# Fitting a minibinder to a cystatin domain

A phenylalanine on a loop is the landmark of this site on the target, a cystatin domain-containing protein. We follow a 92-residue minibinder through rounds of mutation, each made on the best design so far and compared with it. All structures and binding effects here are computed, and only experiments could confirm them.

Target sequence: MATKQKTGGMNEPQKADDEVQGYVDQVKSSVEEAIGRKVEKFEAKLYASQLVNGINYFVKVDTGDGKFVHVRLHKTFQGEVTFNSCQDGKTETEELKYF

Starting binder: GFLDFRRFKTPRDAGDHLLYVAAIGEEDVSEEELRRYFRRVVRMARRDARREFLEKFRRRIERAERQYGAEGDPLAERRLRILKRAVEEELQ

Predicted starting complex, target first:
């Protein structure tokens, strides 16, 4: 029996803005810990979102030197941001997918 | 009611919750209740920022409509349509 789960799917990616940059900045230290290095550049380029209880964000972040990280974070409806996970070793053109 | 609006820091946060209620929420919410919630969300925005908020919120509603169209949830479709119409009325 299929359980009716009421979450939106990850929507189509769009250009990141200052709000999304602010969210990834809040989790930068967590990303650096997860990938095992400090990064000088941390620029959000694209993002997709998913309605849950709050919003999940999936963000393509430029870390410099042609290296990208895909970051997943959650924002509560009260604006609290929490790191979820990330995928290192991404390229500029690699598609942003649900993870 | 619906919510204690003191819990929301910004109109964006309240709008996110309203979208969740419309698109995903399990509550049986009437058109009148949705429109009342929507008006409260709009009033959180400064008067000089309301048009920009409404234009962004409309785009977010349209994205939600696309996400739920394939799922065939008639309540979500109805509630999102109500919100989109309310936004369009405010933008006139």
């Amino acid at each position: 029996m299929a359980t009716k789960q009421k979450t939106g799917g990850m929507n189509e990616p769009q250009k990141a803005d200052d709000e999304v940059q602010g969210y990834v900045d809040q989790v930068k230290s967590s990303v650096e810990e997860a990938i095992g290095r400090k990064v000088e550049k941390f620029e959000a380029k694209l993002y997709a979102s998913q309605l849950v209880n709050g919003i999940n964000y999936f963000v393509k972040v430029d870390t410099g030197d042609g290296k990208f990280v895909h970051v997943r974070l959650h924002k509560t409806f009260q604006g609290e941001v929490t790191f979820n996970s990330c995928q290192d070793g991404k390229t500029e053109t690699e598609e942003l997918k649900y993870f | 009611g619906f919510l204690d609006f003191r819990r929301f820091k910004t109109p964006r946060d309240a709008g996110d919750h309203l979208l969740y209620v419309a698109a995903i929420g399990e509550e049986d919410v009437s058109e009148e209740e949705l429109r009342r919630y929507f008006r409260r969300v709009v009033r959180m925005a400064r008067r000089d920022a309301r048009r920009e908020f409404l234009e962004k919120f409309r785009r977010r509603i349209e994205r939600a409509e696309r996400q739920y169209g394939a799922e065939g949830d008639p309540l979500a479709e109805r509630r999102l349509r109500i919100l989109k119409r309310a936004v369009e009325e405010e933008l006139q």

At the outset, the binder's first helix gathers around that landmark, Phe77, and forms salt bridges with the target's Glu19 and Lys75. Its third helix hydrogen-bonds to the target's N-terminal stretch, from Gly8 to Gln14.

## Around the target's Asn11 and Leu51

What happens with glutamate in place of Ala64, in the binder's third helix? Predicted affinity is higher, and the mutation is kept. Alanine has no lasting contact, whereas glutamate hydrogen-bonds to the target's Asn11 and rests against Leu51. Its length and polar tip probably suit a spot where a hydrophobic side chain lies near an amide.

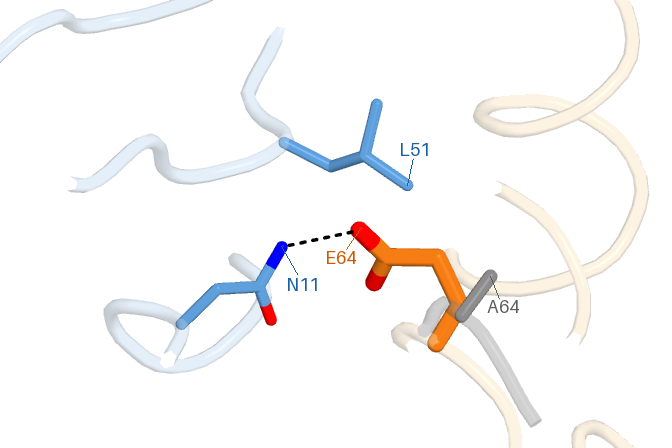
Glutamate (orange) in place of Ala64 (gray), with the target's Asn11 and Leu51 in blue. The close-ups each come from a single predicted structure, whose polar contacts are dashed; the discussion ignores those that don't recur across predictions.

How about isoleucine in place of Tyr20, in the first helix? Predicted affinity is lower, so tyrosine stays. Isoleucine still touches the target's Phe77 but trades Val52 and Asn53 for Leu51 and Gly54, and the binder's Glu64 loses its hydrogen bond. A broad ring may cover this surface better than a short, branched chain.

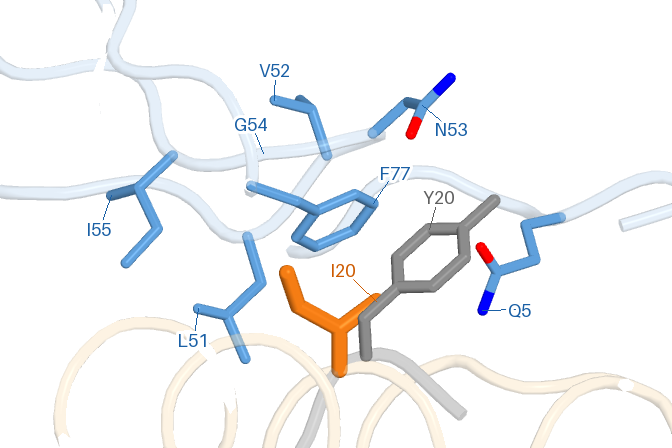
Isoleucine in place of Tyr20, near the target's Leu51, Val52, Asn53 and Phe77.

What comes of isoleucine in place of Val29, in a loop, with threonine in place of Gln67, in the third helix? The pair gives much higher predicted affinity, and both are carried forward. Position 29 has no steady contact either way. Threonine keeps glutamine's packing against the target's Gly9 and adds a hydrogen bond to Asn11, a plausible source of the gain, though this round cannot separate the mutations.

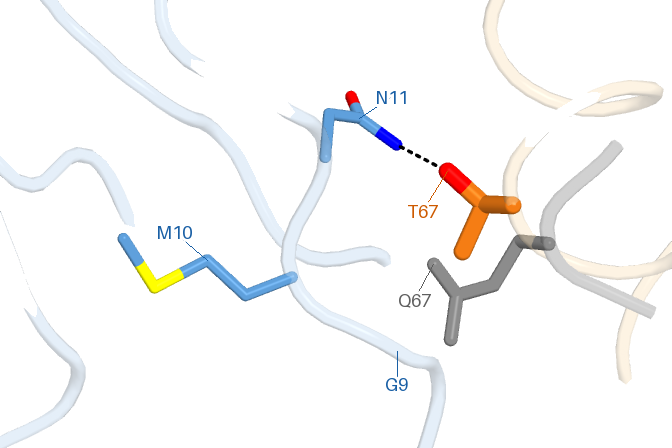
Threonine in place of Gln67, beside the target's Gly9, Met10 and Asn11.

## The target's charged Glu19 and Lys75

What does threonine in place of Arg12 do in the first helix? Predicted affinity is about the same, and arginine remains. Threonine gives up a salt bridge to the target's Glu19 and a hydrogen bond to Tyr57, but also removes a positive charge near its Lys75. Lost attraction and relieved repulsion may cancel.

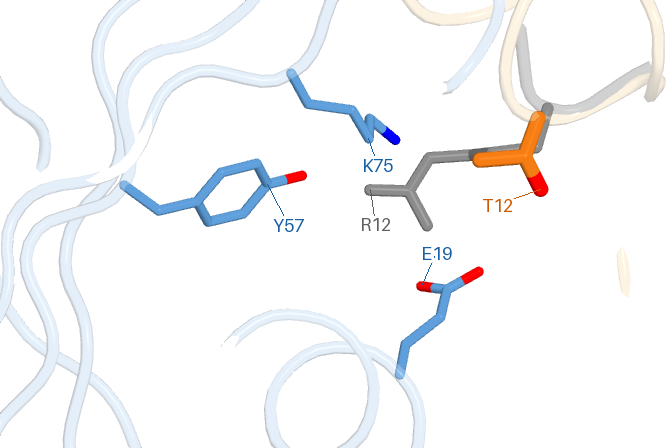
Threonine in place of Arg12, with the target's Glu19, Tyr57 and Lys75.

And alanine in place of Asp16, in the first helix, with proline in place of Arg63, in the third? Predicted affinity is far lower, and neither is kept. The salt bridge from position 16 to the target's Lys75 disappears, as does arginine's hydrogen bond to Gln14, and the binder shifts on the target. Proline also tends to disrupt helices, so either mutation could be responsible.

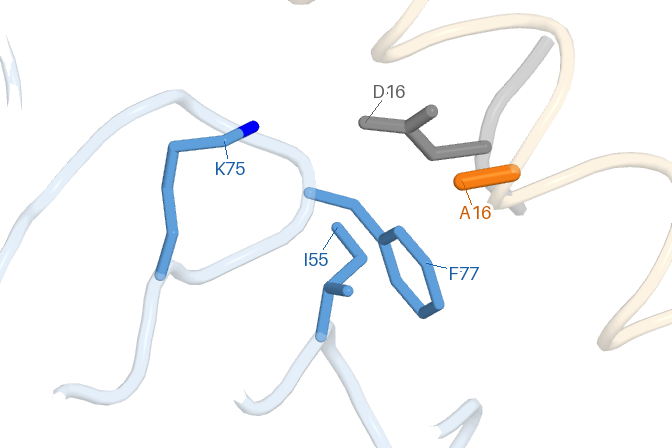
Alanine in place of Asp16, facing the target's Ile55, Lys75 and Phe77.

What if those helices take histidine in place of each of Arg12, Asp16 and Tyr20, plus aspartate in place of Glu64? This design is set aside with much lower predicted affinity. Salt bridges from positions 12 and 16 to the target's Glu19 and Lys75 become hydrogen bonds, and position 20 lets go of Asn53. The shorter aspartate hardly reaches the target's Asn11 and Leu51. Several losses may be adding up.

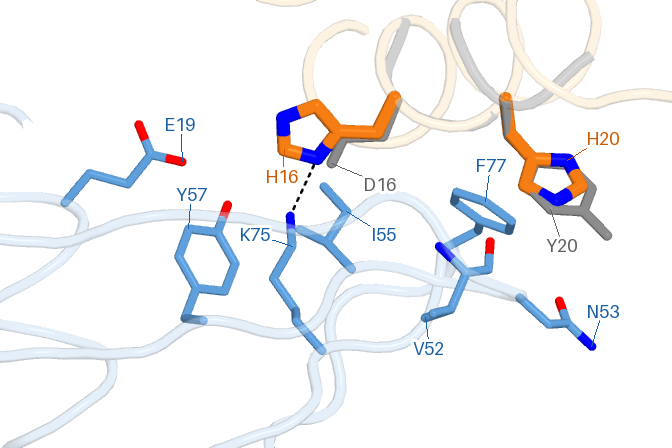
Histidines in place of Asp16 and Tyr20, near the target's Val52, Ile55, Lys75 and Phe77.

## The target's N-terminal stretch and Phe77 loop

How does glutamine in place of Ile24, in the first helix, fare? Predicted affinity is essentially unchanged, and isoleucine stays. Packing against the target's Gly8 and Leu51 gives way to a hydrogen bond with the Leu51 backbone, apparently an even exchange.

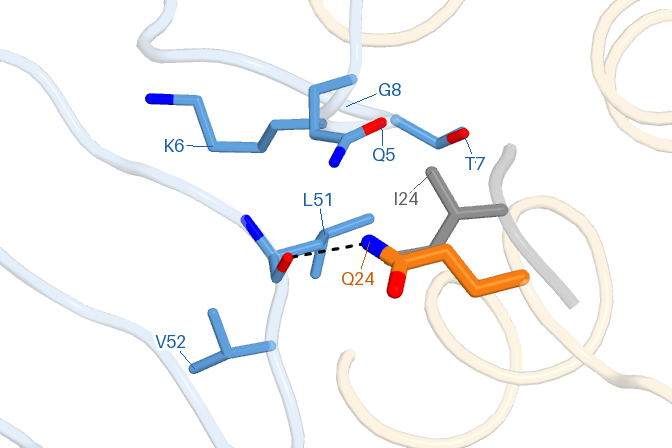
Glutamine in place of Ile24, near the target's Gly8 and Leu51.

What follows from leucine in place of Phe8, in a loop, and proline in place of Arg66, in the third helix? Predicted affinity is far lower, so both are dropped. Either residue at position 8 only grazes the target's Phe77 and Gln78. Proline removes a salt bridge to the target's Glu12, and the neighbouring binder residue, Thr67, loses its bond to Asn11. A disturbed helix is a reasonable suspect, though proline is not tested alone.

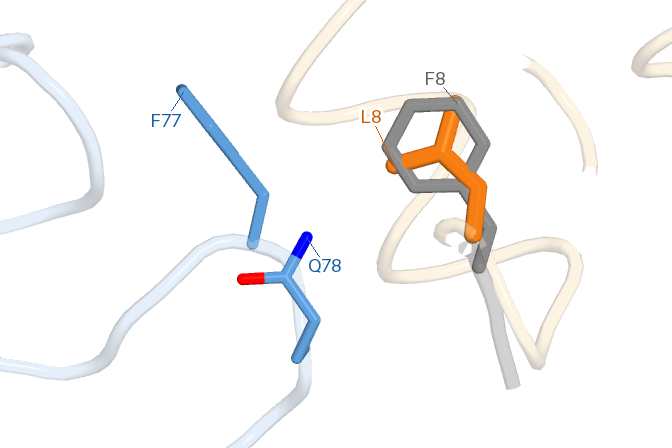
Leucine in place of Phe8, beside the target's Phe77 and Gln78.

How does the first helix take to isoleucine in place of His17 and leucine in place of Ile24? The result is much lower predicted affinity, and the pair is discarded. Position 17 still meets the target's Phe77, while leucine keeps Leu51 and exchanges Gly8 for Lys6 and Thr7. These contacts do not explain so large a drop.

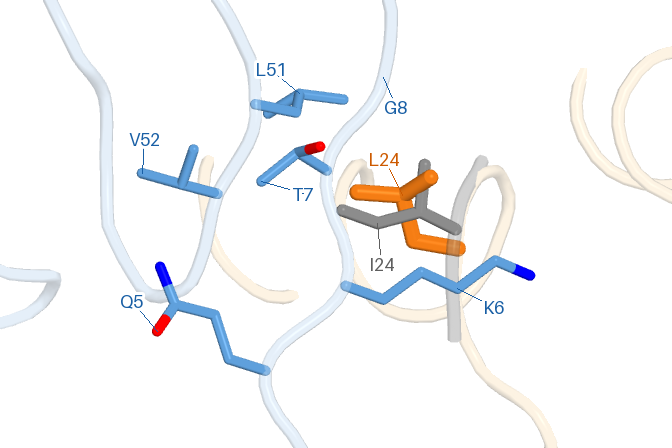
Leucine in place of Ile24, with the target's Lys6, Thr7, Gly8 and Leu51.

What about tyrosine in place of Arg7, in the binder's opening loop? Predicted affinity holds about level, and arginine is retained. A glancing contact with the target's Gln78 becomes a hydrogen bond from the binder's backbone. Such a bond may do little more than replace one with water.

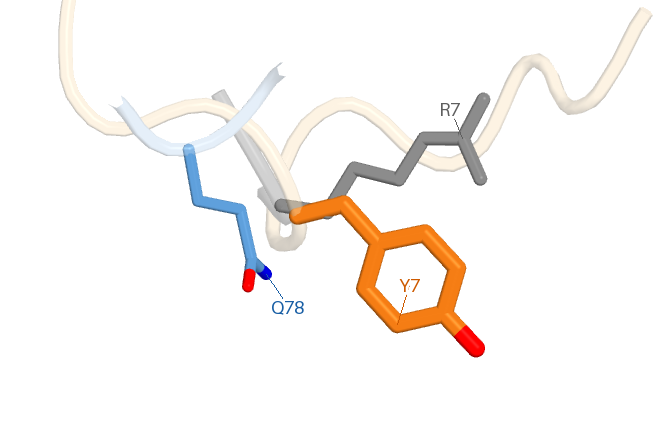
Tyrosine in place of Arg7, next to the target's Gln78.

One position along, what does serine in place of Phe8 bring? It brings lower predicted affinity, so phenylalanine stays. Serine hydrogen-bonds to the backbone of the target's Phe77, a residue the ring only brushes. Elsewhere, however, the binder's Glu64 loses its bond to Asn11, amid other gains and losses. The cause is unclear, but new hydrogen bonds evidently do not guarantee improvement.

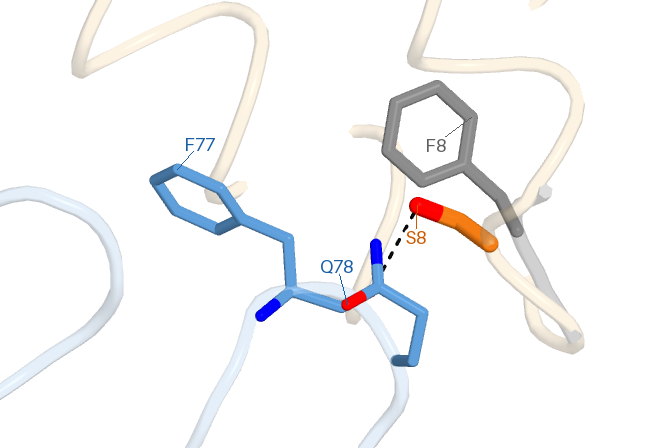
Serine in place of Phe8, with the target's Phe77 and Gln78.

## Across the target's Leu51, Ile55 and Phe77

What is the effect of leucine in place of Glu64, in the third helix, with glutamine in place of Asp73, in the following loop? Predicted affinity is much lower, and neither survives. Leucine still lies against the target's Leu51 but cannot hydrogen-bond to Asn11, and the binder's Thr67 loses its bond there too. Glutamine merely skims the target's Lys6. Packing alone may not suffice at position 64, although the second mutation could contribute.

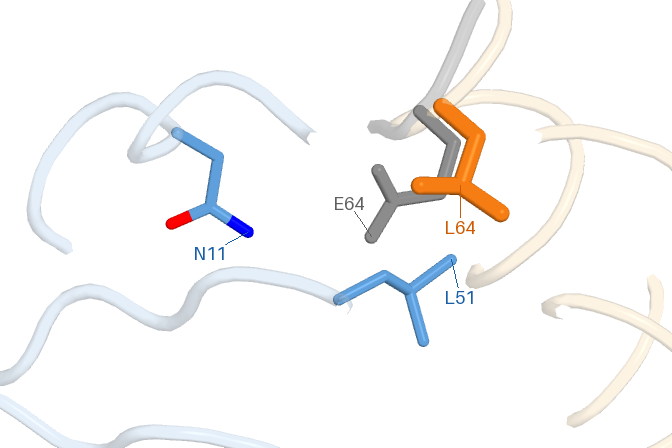
Leucine in place of Glu64, by the target's Asn11 and Leu51.

Where do leucine in place of Asp16, in the first helix, and threonine in place of the loop residue Gly72 lead? They lead to lower predicted affinity and are left behind. Leucine preserves packing with the target's Ile55 and Phe77 but forfeits the salt bridge to Lys75. The missing charge may matter. Position 72 has no steady contact, yet replacing a flexible glycine could strain its loop.

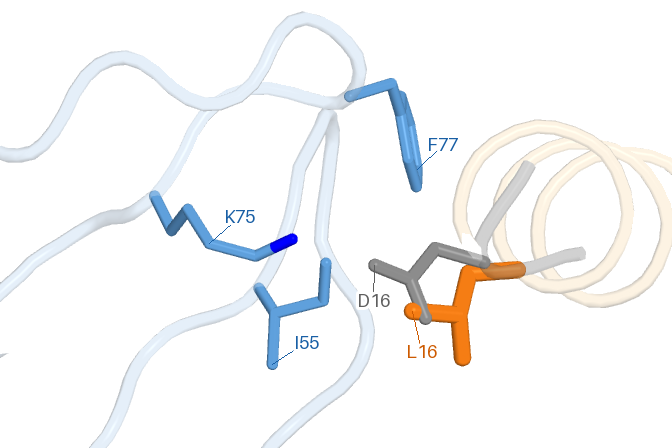
Leucine in place of Asp16, among the target's Ile55, Lys75 and Phe77.

What changes with phenylalanine in place of both Leu3, in the opening loop, and His17, in the first helix? Predicted affinity scarcely moves, and the best design so far stands. Position 3 makes no lasting contact, and either ring at position 17 leans on the target's Phe77, suggesting that the two serve similarly.

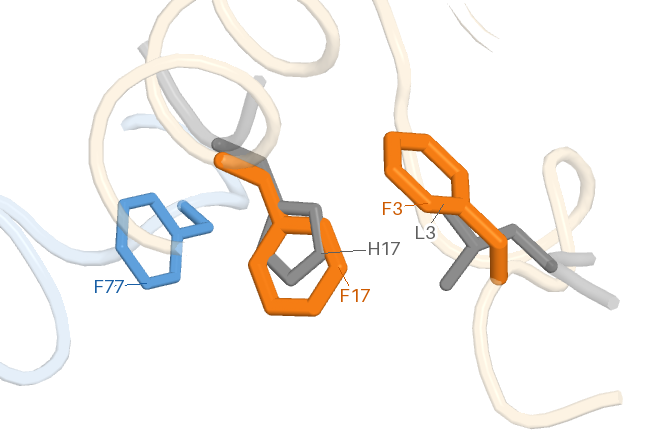
Phenylalanines in place of His17 and Leu3, with the target's Phe77.

What if phenylalanine in place of His17 comes instead with glutamine in place of Thr67? Now predicted affinity is far lower, and both are rejected. The ring still meets the target's Phe77 and glutamine still touches Gly9, but threonine's hydrogen bond to Asn11 is gone. The binder's Ile24 and Tyr68 also lose their packing against the target's Gly8. Since the previous round tolerates this phenylalanine, losing threonine is the likely cause.

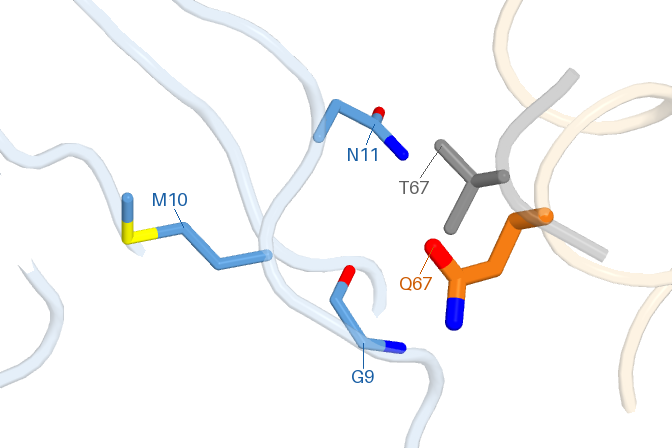
Glutamine in place of Thr67, along the target's Gly9, Met10 and Asn11.

How does the binder respond to glycine in place of Tyr20, tyrosine in place of Glu26, arginine in place of Ala49 and glutamate in place of Pro74? Its predicted affinity is much lower, and none is adopted. Loop positions 26 and 49 and fourth-helix position 74 have little or no target contact before or after. Glycine removes the ring covering the target's Val52, Asn53 and Phe77 and may loosen the first helix. That fits the earlier isoleucine result, without isolating the cause.

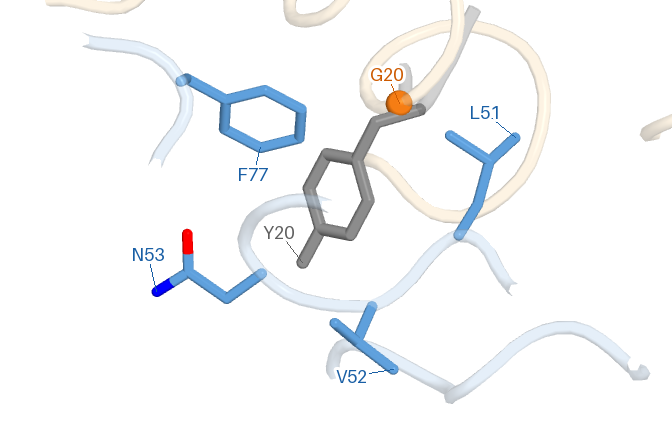
Glycine in place of Tyr20, opposite the target's Leu51, Val52, Asn53 and Phe77.

## Along the binder's third helix

What does lysine in place of Arg60 do in this helix? Predicted affinity is much the same, so arginine stays. Arginine just brushes the target's Ile55, while lysine forms a salt bridge with Glu19. Losses elsewhere, including hydrogen bonds from the binder's Arg12 and Glu64, may offset it.

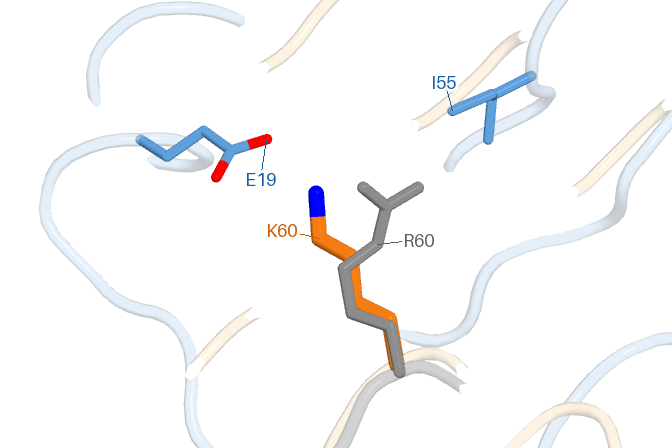
Lysine in place of Arg60, with the target's Glu19 and Ile55.

And what of serine in place of Phe5 and proline in place of Glu27, both in loops, with leucine in place of Phe57 and phenylalanine in place of Tyr68, both in the third helix? Predicted affinity is higher, and all four are kept. Only position 68 steadily touches the target: its ring stays against Gly8 but, lacking the hydroxyl, no longer bonds to the Gly9 backbone. Elsewhere, the binder's Asp13 gains a salt bridge to the target's Lys75, while its Ile24 loses some packing. The contacts offer no clear explanation, and no single mutation can take the credit.

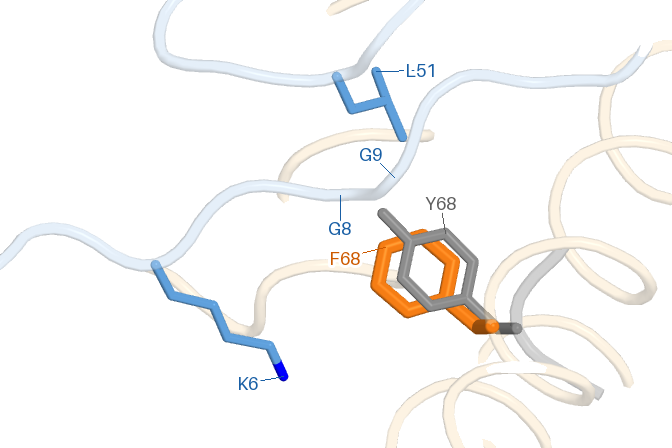
Phenylalanine in place of Tyr68, near the target's Gly8, Gly9 and Leu51.

## The whole interface

That design is the best overall, with much higher predicted affinity than the start. It carries Ser5, Pro27, Ile29, Leu57, Glu64, Thr67 and Phe68.

Final binder: GFLDSRRFKTPRDAGDHLLYVAAIGEPDISEEELRRYFRRVVRMARRDARREFLEKLRRRIEREERTFGAEGDPLAERRLRILKRAVEEELQ

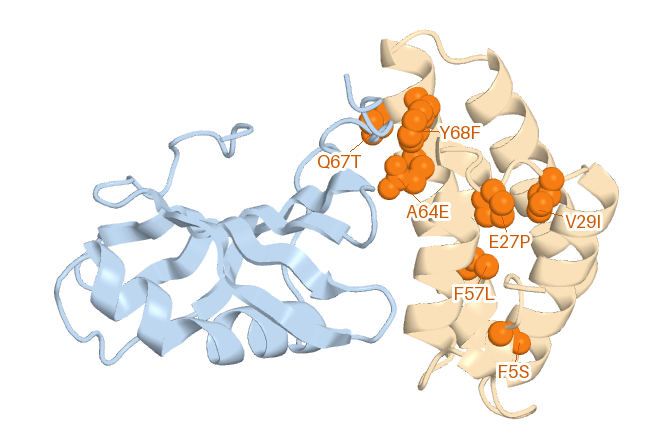
The final complex, with the target pale blue, the binder pale orange and side chains that differ from the start as orange spheres.

What does this target want from a binder? On the third helix, the predictions favor side chains that both pack and hydrogen-bond to the target's Asn11: glutamate at 64, against Leu51, and threonine at 67, against Gly9. On the first helix, they favor tyrosine at 20 across the target's Val52, Asn53 and Phe77. With less certainty, they also favor aspartate at 16 for the target's Lys75 and a ring at 17 against Phe77. In the nearby loop, phenylalanine at 8 fares better than serine.

Binder positions 7, 12, 24 and 60 each tolerate an alternative without predicted gain. The predictions argue against smaller side chains at 20 and, judging from combined mutations, against prolines within the third helix, removing the charge at 16, or giving up the hydrogen-bonding side chains that reach the target's Asn11.